# Substitutions in an antibody Fv designed against a polymer-forming cytoskeletal protein

The target is a polymer-forming cytoskeletal protein from Bacteroidota: MFGSKKTETVTTTPTKTTSSNGTSSALNSIVHGTKIDGKIHCEHDVRIDGTLKGSLTCDSKVIIGPTGLVDGDIECENAVIEGHFTGILTVRDSLQVKESANIKGDINTDKLVVHSGAVFNVSCLMKNEMITEKSSNGIYQEVE

The starting antibody Fv is: VH: QVQLVQSGAELKKPGSSVKVSCKASGYTITSSDMNWVKQAPGQGLEWIGRIRPKNGKTHYNQDFKDKATLTVDKSTNTAYMELSSLRSEDTAVYYCARGNLSGLTDWGQGTLVTVSS VL: DIQMTQSPSTLSASVGDRVTITCKASENIGVFLSWYQQKPGKAPKLLIYGASRLETGVPSRFSGSGSGTDFTLTISSLQPDDFATYYCGQMVSYPITFGQGTKVEVK

Computed backbone of the complex, before any changes:
Amino acid sequence: MFGSKKTETVTTTPTKTTSSNGTSSALNSIVHGTKIDGKIHCEHDVRIDGTLKGSLTCDSKVIIGPTGLVDGDIECENAVIEGHFTGILTVRDSLQVKESANIKGDINTDKLVVHSGAVFNVSCLMKNEMITEKSSNGIYQEVE
Amino acid sequence: QVQLVQSGAELKKPGSSVKVSCKASGYTITSSDMNWVKQAPGQGLEWIGRIRPKNGKTHYNQDFKDKATLTVDKSTNTAYMELSSLRSEDTAVYYCARGNLSGLTDWGQGTLVTVSS
Amino acid sequence: DIQMTQSPSTLSASVGDRVTITCKASENIGVFLSWYQQKPGKAPKLLIYGASRLETGVPSRFSGSGSGTDFTLTISSLQPDDFATYYCGQMVSYPITFGQGTKVEVK
């Protein structure tokens, strides 16, 4: 289940339909059996269970479900991959690669979690934001 | 059709400031970062900074952090760059450019700013 | 800062020639490199992103290759419309940086 806001509520009630009201704000869903060859731009979250060949830009979260197949380019704020991706994936914040995922290509992301079982044949760079030169704690810092 | 239209050429005296506008059409300005690029006469491209219109956050090239101020007016779908304390070295064509980590996909036509005494 | 170095700075060529321009990054940028074309008095135009992906509307005689630090833009058969200055650029790390440009001019 997905929704841009479900994260903070401690309630585990089943509803993603939750009635904190809000929202069934638009969720873009591309169901299994749909094929798109082209460019998509979404302001809201999108779930892909079908096939996309081309480019997807999303201001929010992209989910590639277990039956989803994307070949091309994705840029988004956050991504969760359970299906297949080949190409260039740019994630401004967090990428989560689930155990059923099969990913090939090139990735740029700020944070990465890869679950056991994923096929993850990628080159990955983690340089989305410049980190200041403050070195008060010994953490690696991006400096140029 | 995405289009970025910039304000017209400016002739300015040293010490003054200028505000260049970049009006977007064919997309909502909050959906992409807006970058600004300087090209001095006969020279290459130099990145000034970018603003993320969705939240107003900016990132400046260190060389321009005391020179340029980037803002956005979401209600008019327009980005702005203000250059302060103009000097002759600020004479250049200034471009706005829509872009993401895949590159600067759409460019304004450029605004010539000339600083002369 | 990631420095981008292009070569050659100027290239003389004739219509029909195969043209190759190189770009070297001072550190690994993966495939996150773009190529731009600029004609006098005009804004730059994106040609290639992701090192090798053609932007919509760009003729197929343009191609890009490379990864890591070494990149190449190739024009397979130069056309009159291709005389211009070409820039590479990276957006992996701030500040965004460009190569110094390669001017392709009539022989």
């Amino acid at each position: 289940m997905f929704g841009s806001k479900k994260t903070e509520t401690v309630t585990t009630t089943p509803t993603k339909t939750t009635s904190s009201n809000g929202t069934s704000s638009a969720l873009n869903s591309i169901v299994h059996g749909t094929k798109i060859d082209g460019k998509i731009h979404c302001e809201h979250d999108v779930r892909i269970d079908g096939t996309l060949k081309g480019s997807l830009t999303c201001d929010s979260k992209v989910i590639i479900g277990p039956t989803g197949l994307v070949d091309g380019d994705i840029e988004c704020e956050n991504a969760v991959i359970e299906g297949h991706f080949t190409g260039i994936l740019t994630v401004r914040d967090s990428l989560q690669v689930k155990e059923s995922a099969n990913i090939k290509g090139d990735i740029n992301t700020d944070k990465l979690v890869v679950h056991s079982g994923a096929v993850f044949n990628v080159s990955c760079l983690m340089k989305n934001e410049m980190i200041t030169e403050k070195s008060s704690n010994g953490i690696y810092q991006e400096v140029e | 059709q995405v289009q970025l239209v910039q304000s017209g050429a400016e002739l300015k005296k040293p010490g003054s400031s200028v505000k260049v506008s970049c009006k977007a059409s064919g997309y909502t300005i909050t959906s992409s970062d807006m970058n600004w690029v300087k090209q001095a006469p006969g020279q290459g491209l130099e990145w000034i900074g970018r603003i993320r219109p969705k939240n107003g956050k900016t990132h400046y090239n260190q060389d321009f952090k005391d020179k340029a101020t980037l803002t956005v007016d979401k209600s008019t779908n327009t980005a702005y760059m203000e250059l302060s304390s103009l000097r002759s070295e600020d004479t250049a064509v200034y471009y706005c450019a829509r872009g993401n980590l895949s590159g600067l996909t759409d460019w304004g036509q450029g605004t010539l700013v000339t600083v002369s005494s | 800062d990631i420095q981008m170095t292009q070569s050659p700075s100027t290239l003389s060529a004739s219509v029909g020639d195969r043209v190759t321009i190189t770009c070297k990054a001072s550190e690994n940028i993966g495939v996150f490199l773009s190529w731009y074309q600029q004609k006098p008095g005009k804004a730059p135009k994106l040609l290639i992103y992701g090192a090798s992906r053609l932007e919509t509307g760009v003729p197929s005689r343009f191609s890009g290759s490379g990864s890591g630090t070494d990149f190449t833009l190739t024009i397979s058969s130069l056309q009159p419309d291709d005389f211009a200055t070409y820039y590479c650029g990276q957006m992996v790390s701030y500040p965004i940086t460009f190569g110094q440009g390669t001017k392709v001019e009539v022989k």

The site is mostly β-strand, with the target's hydrophobic Ile88 and Leu125 among polar and charged residues. Initially, light-chain Phe32 packs across target Ile88, Asp106, Ile107, Asn108 and Leu125, while the heavy-chain CDR-H3 loop meets target Glu75 and Thr90. Numbering is sequential along each chain. All structures and binding effects described here are computed, not measured.

## 1. Heavy-chain S102D and light-chain E55Y

This variant is expected to be a much weaker binder than the starting design. Heavy-chain Ser102 only grazes target Glu75, and light-chain Glu55 has no stable contact. The variant yields no reliable pose, so repulsion between the new aspartate and target Glu75 remains a conjecture.

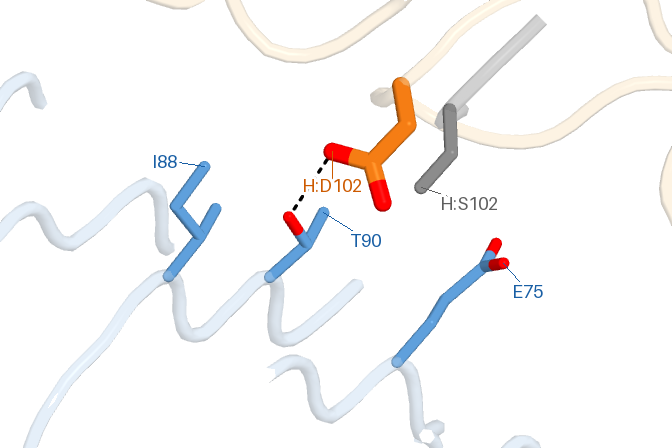
Heavy-chain S102D with target Glu75, Ile88 and Thr90, showing the old side chain in gray, the new in orange and the target in blue. Throughout, dashed lines are the polar contacts of just the one model drawn; the text follows the consensus of the predictions, so the two can differ.

## 2. Light-chain E27L/Y49L

Together, these substitutions are predicted to weaken binding greatly. Light-chain Glu27 forms a salt bridge with target Lys127, and light-chain Tyr49 hydrogen-bonds to target Asp73. Leucine can do neither, which may be why the model cannot place the antibody with confidence.

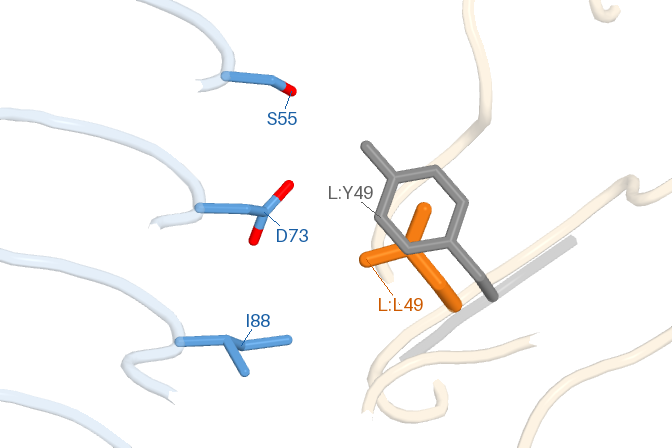
Light-chain Y49L with target Ser55, Asp73 and Ile88.

## 3. Heavy-chain L101P and light-chain P95D

By the score, this variant is about level with the starting design. In a shifted pose, heavy-chain Pro101 retains leucine's packing on target Thr90 and adds Glu75. Light-chain position 95 loses only a marginal contact with target Met130. Neither substitution is kept.

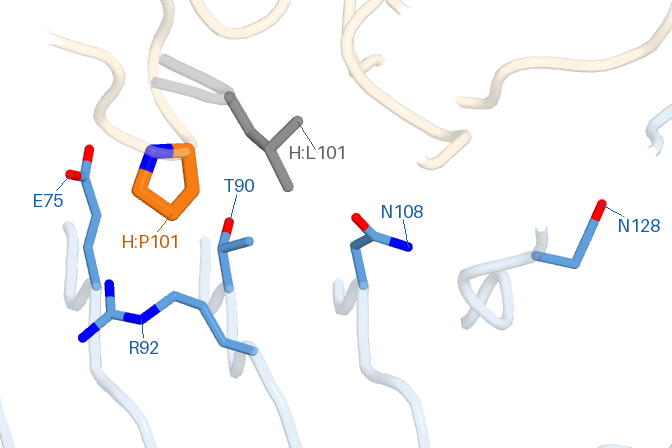
Heavy-chain L101P with target Glu75, Thr90 and Asn108.

## 4. Heavy-chain S31E and light-chain Y94L

Predicted binding is essentially unchanged, and the starting design remains the current lead. Heavy-chain position 31 moves from target Asp59 to His41, bringing its new negative charge near Glu43. Light-chain Leu94 gives up tyrosine's packing on target Met130, while heavy-chain Lys57 gains target Glu133. These changes may offset one another.

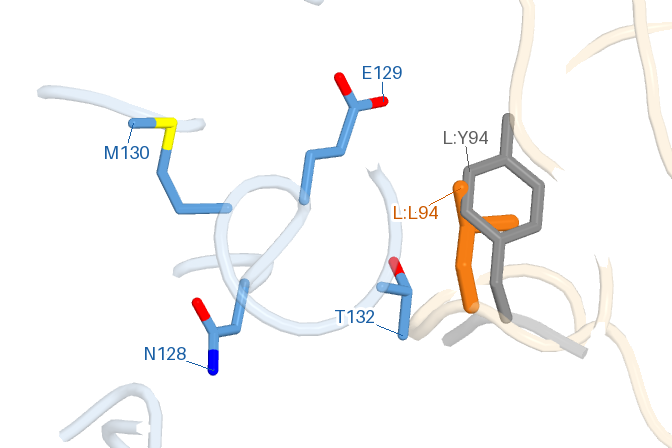
Light-chain Y94L with target Glu129, Met130 and Thr132.

## 5. Light-chain G30T/F32L

The model rates this variant far less likely to bind. Light-chain Gly30 merely brushes target Leu125, but light-chain Phe32 spans the surface from target Ile88 to Leu125. The smaller leucine may cover it poorly, although no trustworthy pose is available to check this.

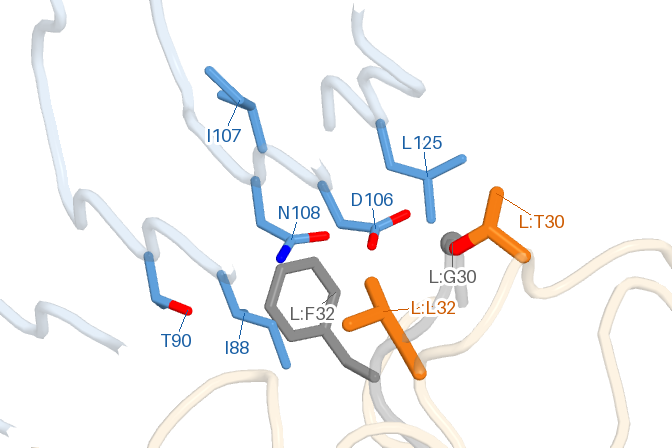
Light-chain G30T/F32L with target Ile88, Asn108 and Leu125.

## 6. Heavy-chain N100H and light-chain G50Y

This pair brings a predicted gain and becomes the current lead. Heavy-chain His100 preserves asparagine's hydrogen bond and packing with target Glu75. Where glycine scarcely reached target Ile88, light-chain Tyr50 packs on Ile88 and Asp73 and hydrogen-bonds to Thr90. The added ring plausibly compensates for light-chain Tyr49 leaving target Asp73 as the pose shifts.

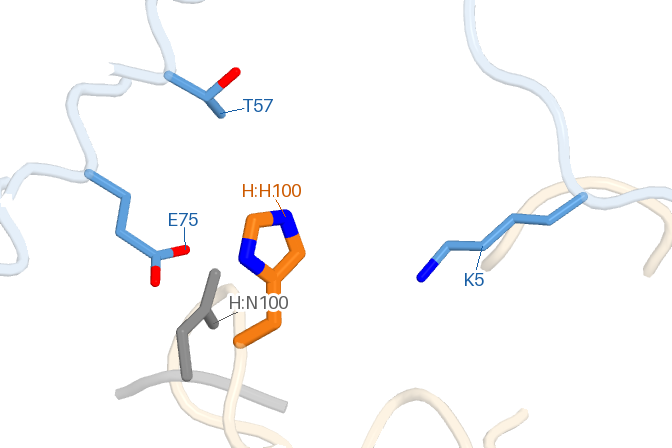
Heavy-chain N100H with target Thr57 and Glu75.

## 7. Heavy-chain L101M/S102L

The variant is inferior to the current lead by the score. Heavy-chain Met101 packs on target Thr90 but lacks the backbone hydrogen bond and packing that leucine made with Glu75. Heavy-chain Leu102 cannot reproduce serine's hydrogen bond to target Thr90. Losing these polar anchors probably contributes.

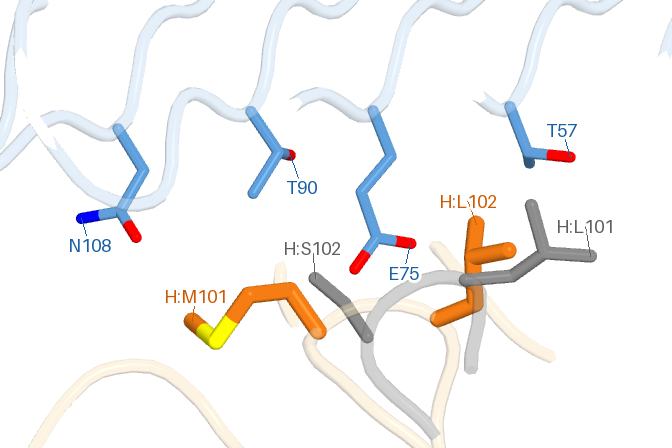
Heavy-chain L101M/S102L with target Glu75 and Thr90, the old binder overlaid on the new pose.

## 8. Heavy-chain L101R and light-chain F32W

These substitutions are predicted to strengthen binding, and both are carried forward. Heavy-chain Arg101 keeps leucine's contacts with target Glu75, extends to Thr90 and Met130, and hydrogen-bonds to Asn108. Light-chain Trp32 retains phenylalanine's packing, regains target Leu125 and hydrogen-bonds to Thr90. Both combine reach with hydrogen-bond donors, which seems to suit this partly polar surface. The shifted pose gains salt bridges to target Asp59 and Lys127 but loses the hydrogen bonds of heavy-chain His100 and light-chain Tyr50.

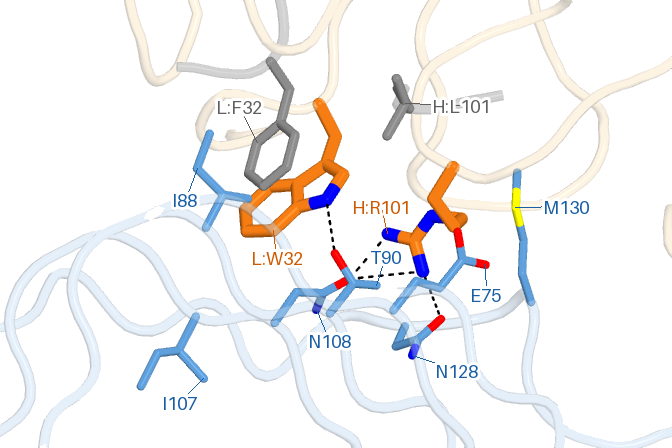
Heavy-chain L101R and light-chain F32W with target Glu75, Ile88, Thr90 and Asn108.

## 9. Heavy-chain S31E and light-chain G30S

A weaker binder than the current lead is expected. Heavy-chain Glu31 turns serine's faint contact with target His41 into packing and a backbone hydrogen bond, but again sits near Glu43. Light-chain Ser30, like glycine, only skims the target. Charge repulsion is one possible cause, though the serine could also be responsible.

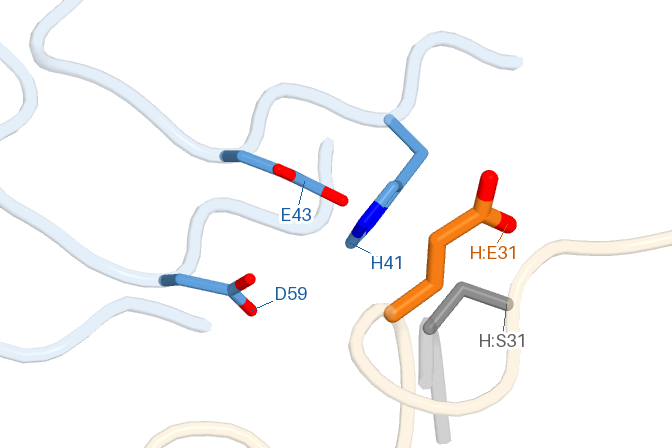
Heavy-chain S31E with target His41, Glu43 and Asp59.

## 10. Light-chain I29L/V92E

The outcome is a large predicted loss. Light-chain position 29 stays marginal to target Leu125, and light-chain Glu92 packs on target Leu125 and Lys127 as valine did. These local contacts explain little. The shifted pose, however, costs heavy-chain Lys54 its salt bridge to target Asp59 and heavy-chain Arg101 its packing on target Glu75.

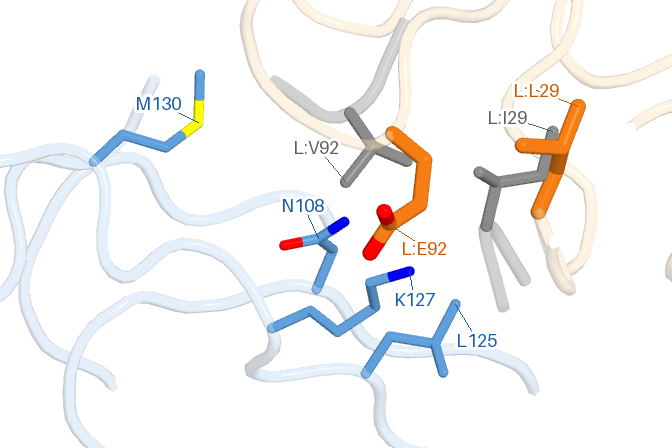
Light-chain I29L/V92E with target Leu125 and Lys127.

## 11. Light-chain I29F/V92K

This variant is far inferior by the score. Light-chain Phe29 has no persistent contact, and light-chain Lys92 keeps target Leu125 but loses Lys127. The same two heavy-chain contacts disappear, along with light-chain Glu27's salt bridge. Since both charges fare badly, light-chain position 92 may prefer a small nonpolar residue, or replacing light-chain Ile29 may distort its loop.

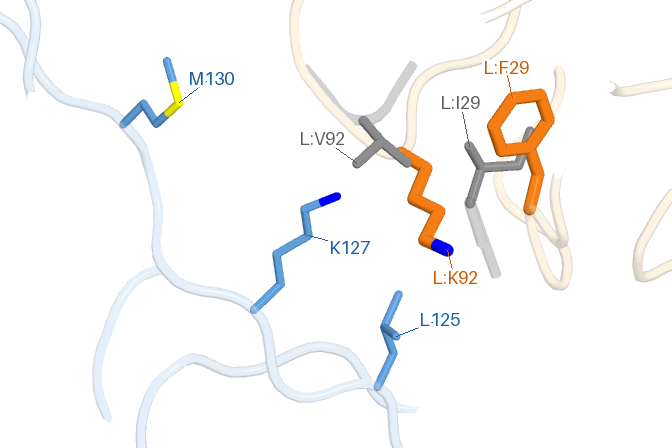
Light-chain I29F/V92K with target Leu125 and Lys127.

## 12. Heavy-chain S31E/K54S

By the model, this variant is more likely to bind, and it becomes the current lead. Heavy-chain Glu31 again engages target His41, now without the close approach to Glu43. Heavy-chain Ser54 trades lysine's salt bridge with target Asp59 for a hydrogen bond and packs on Glu43. As the pose shifts, heavy-chain Arg52 takes over that bridge and heavy-chain Thr30 hydrogen-bonds to target His41. S31E has now accompanied three different outcomes, so its value may depend on its partner.

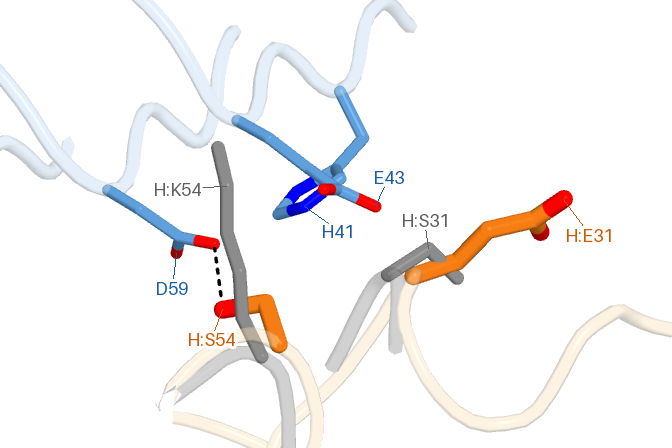
Heavy-chain S31E/K54S with target His41, Glu43 and Asp59, the old binder overlaid on the new pose.

## 13. Heavy-chain R101N/S102D

Binding is predicted to weaken sharply. Heavy-chain Asn101 keeps the backbone hydrogen bond to target Glu75, but loses arginine's packing and the salt bridge it makes to Glu129 in the current lead. Heavy-chain Asp102 lies near target Asp73, and framework contacts with target Lys134 vanish. As in variant 1, a more negative CDR-H3 appears ill suited to this acidic patch.

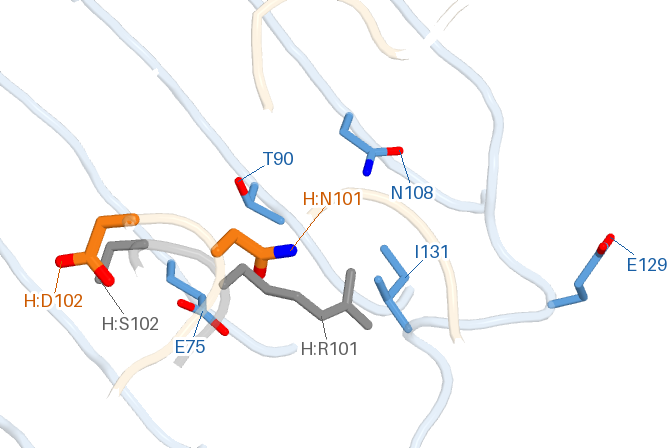
Heavy-chain R101N/S102D with target Glu75, Thr90 and Glu129.

## 14. Light-chain I29T/W32Y

This pair gives a predicted loss. Light-chain position 29 remains peripheral. Light-chain Tyr32 preserves the hydrogen bond to target Thr90 but relinquishes tryptophan's packing on Asp106, Ile107 and Leu125, suggesting that ring size matters. Heavy-chain Thr30 and Arg52 also lose their holds on target His41 and Asp59.

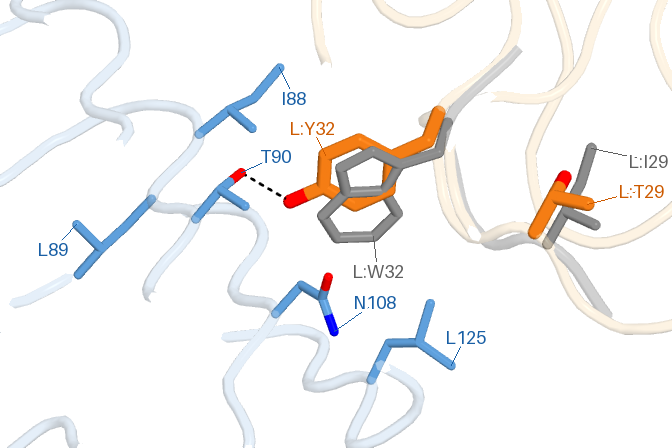
Light-chain I29T/W32Y with target Ile88, Thr90 and Leu125, the old binder overlaid on the new pose.

## The final design and the target's preferences

Variant 12 is the best overall, with a confidently modelled interface and far stronger predicted binding than the start. It carries heavy-chain S31E/K54S/N100H/L101R and light-chain F32W/G50Y: VH: QVQLVQSGAELKKPGSSVKVSCKASGYTITESDMNWVKQAPGQGLEWIGRIRPSNGKTHYNQDFKDKATLTVDKSTNTAYMELSSLRSEDTAVYYCARGHRSGLTDWGQGTLVTVSS VL: DIQMTQSPSTLSASVGDRVTITCKASENIGVWLSWYQQKPGKAPKLLIYYASRLETGVPSRFSGSGSGTDFTLTISSLQPDDFATYYCGQMVSYPITFGQGTKVEVK

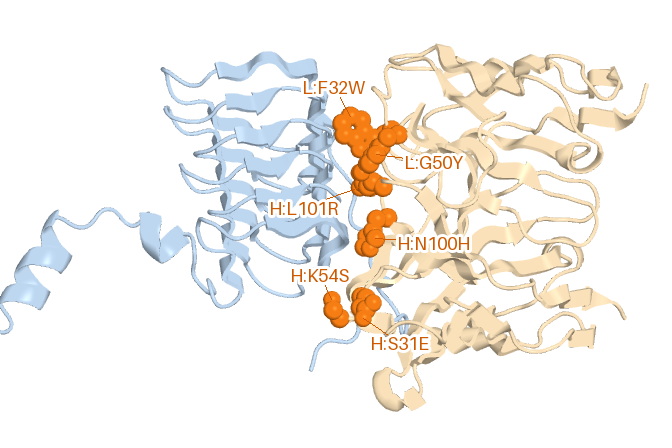
The final complex, with the target in pale blue, the binder in pale orange and substituted side chains as orange spheres.

Substitutions were tested only in pairs, so individual preferences are inferences. The predictions favor large aromatics over target Ile88: light-chain Trp32, which also reaches Thr90 and Leu125, and light-chain Tyr50. Near target Glu75 and Glu129, they favor a long, basic side chain at heavy-chain position 101, beside His100. Heavy-chain Thr30, Glu31, Arg52 and Ser54 supply polar partners for target His41, Glu43 and Asp59, while light-chain Glu27 and Arg53 complement target Lys127 and Asp73.

The predictions argue against aspartate at heavy-chain position 102, side chains smaller than tryptophan at light-chain position 32, charge at light-chain position 92, and replacing light-chain Ile29 despite its minimal contact with the target.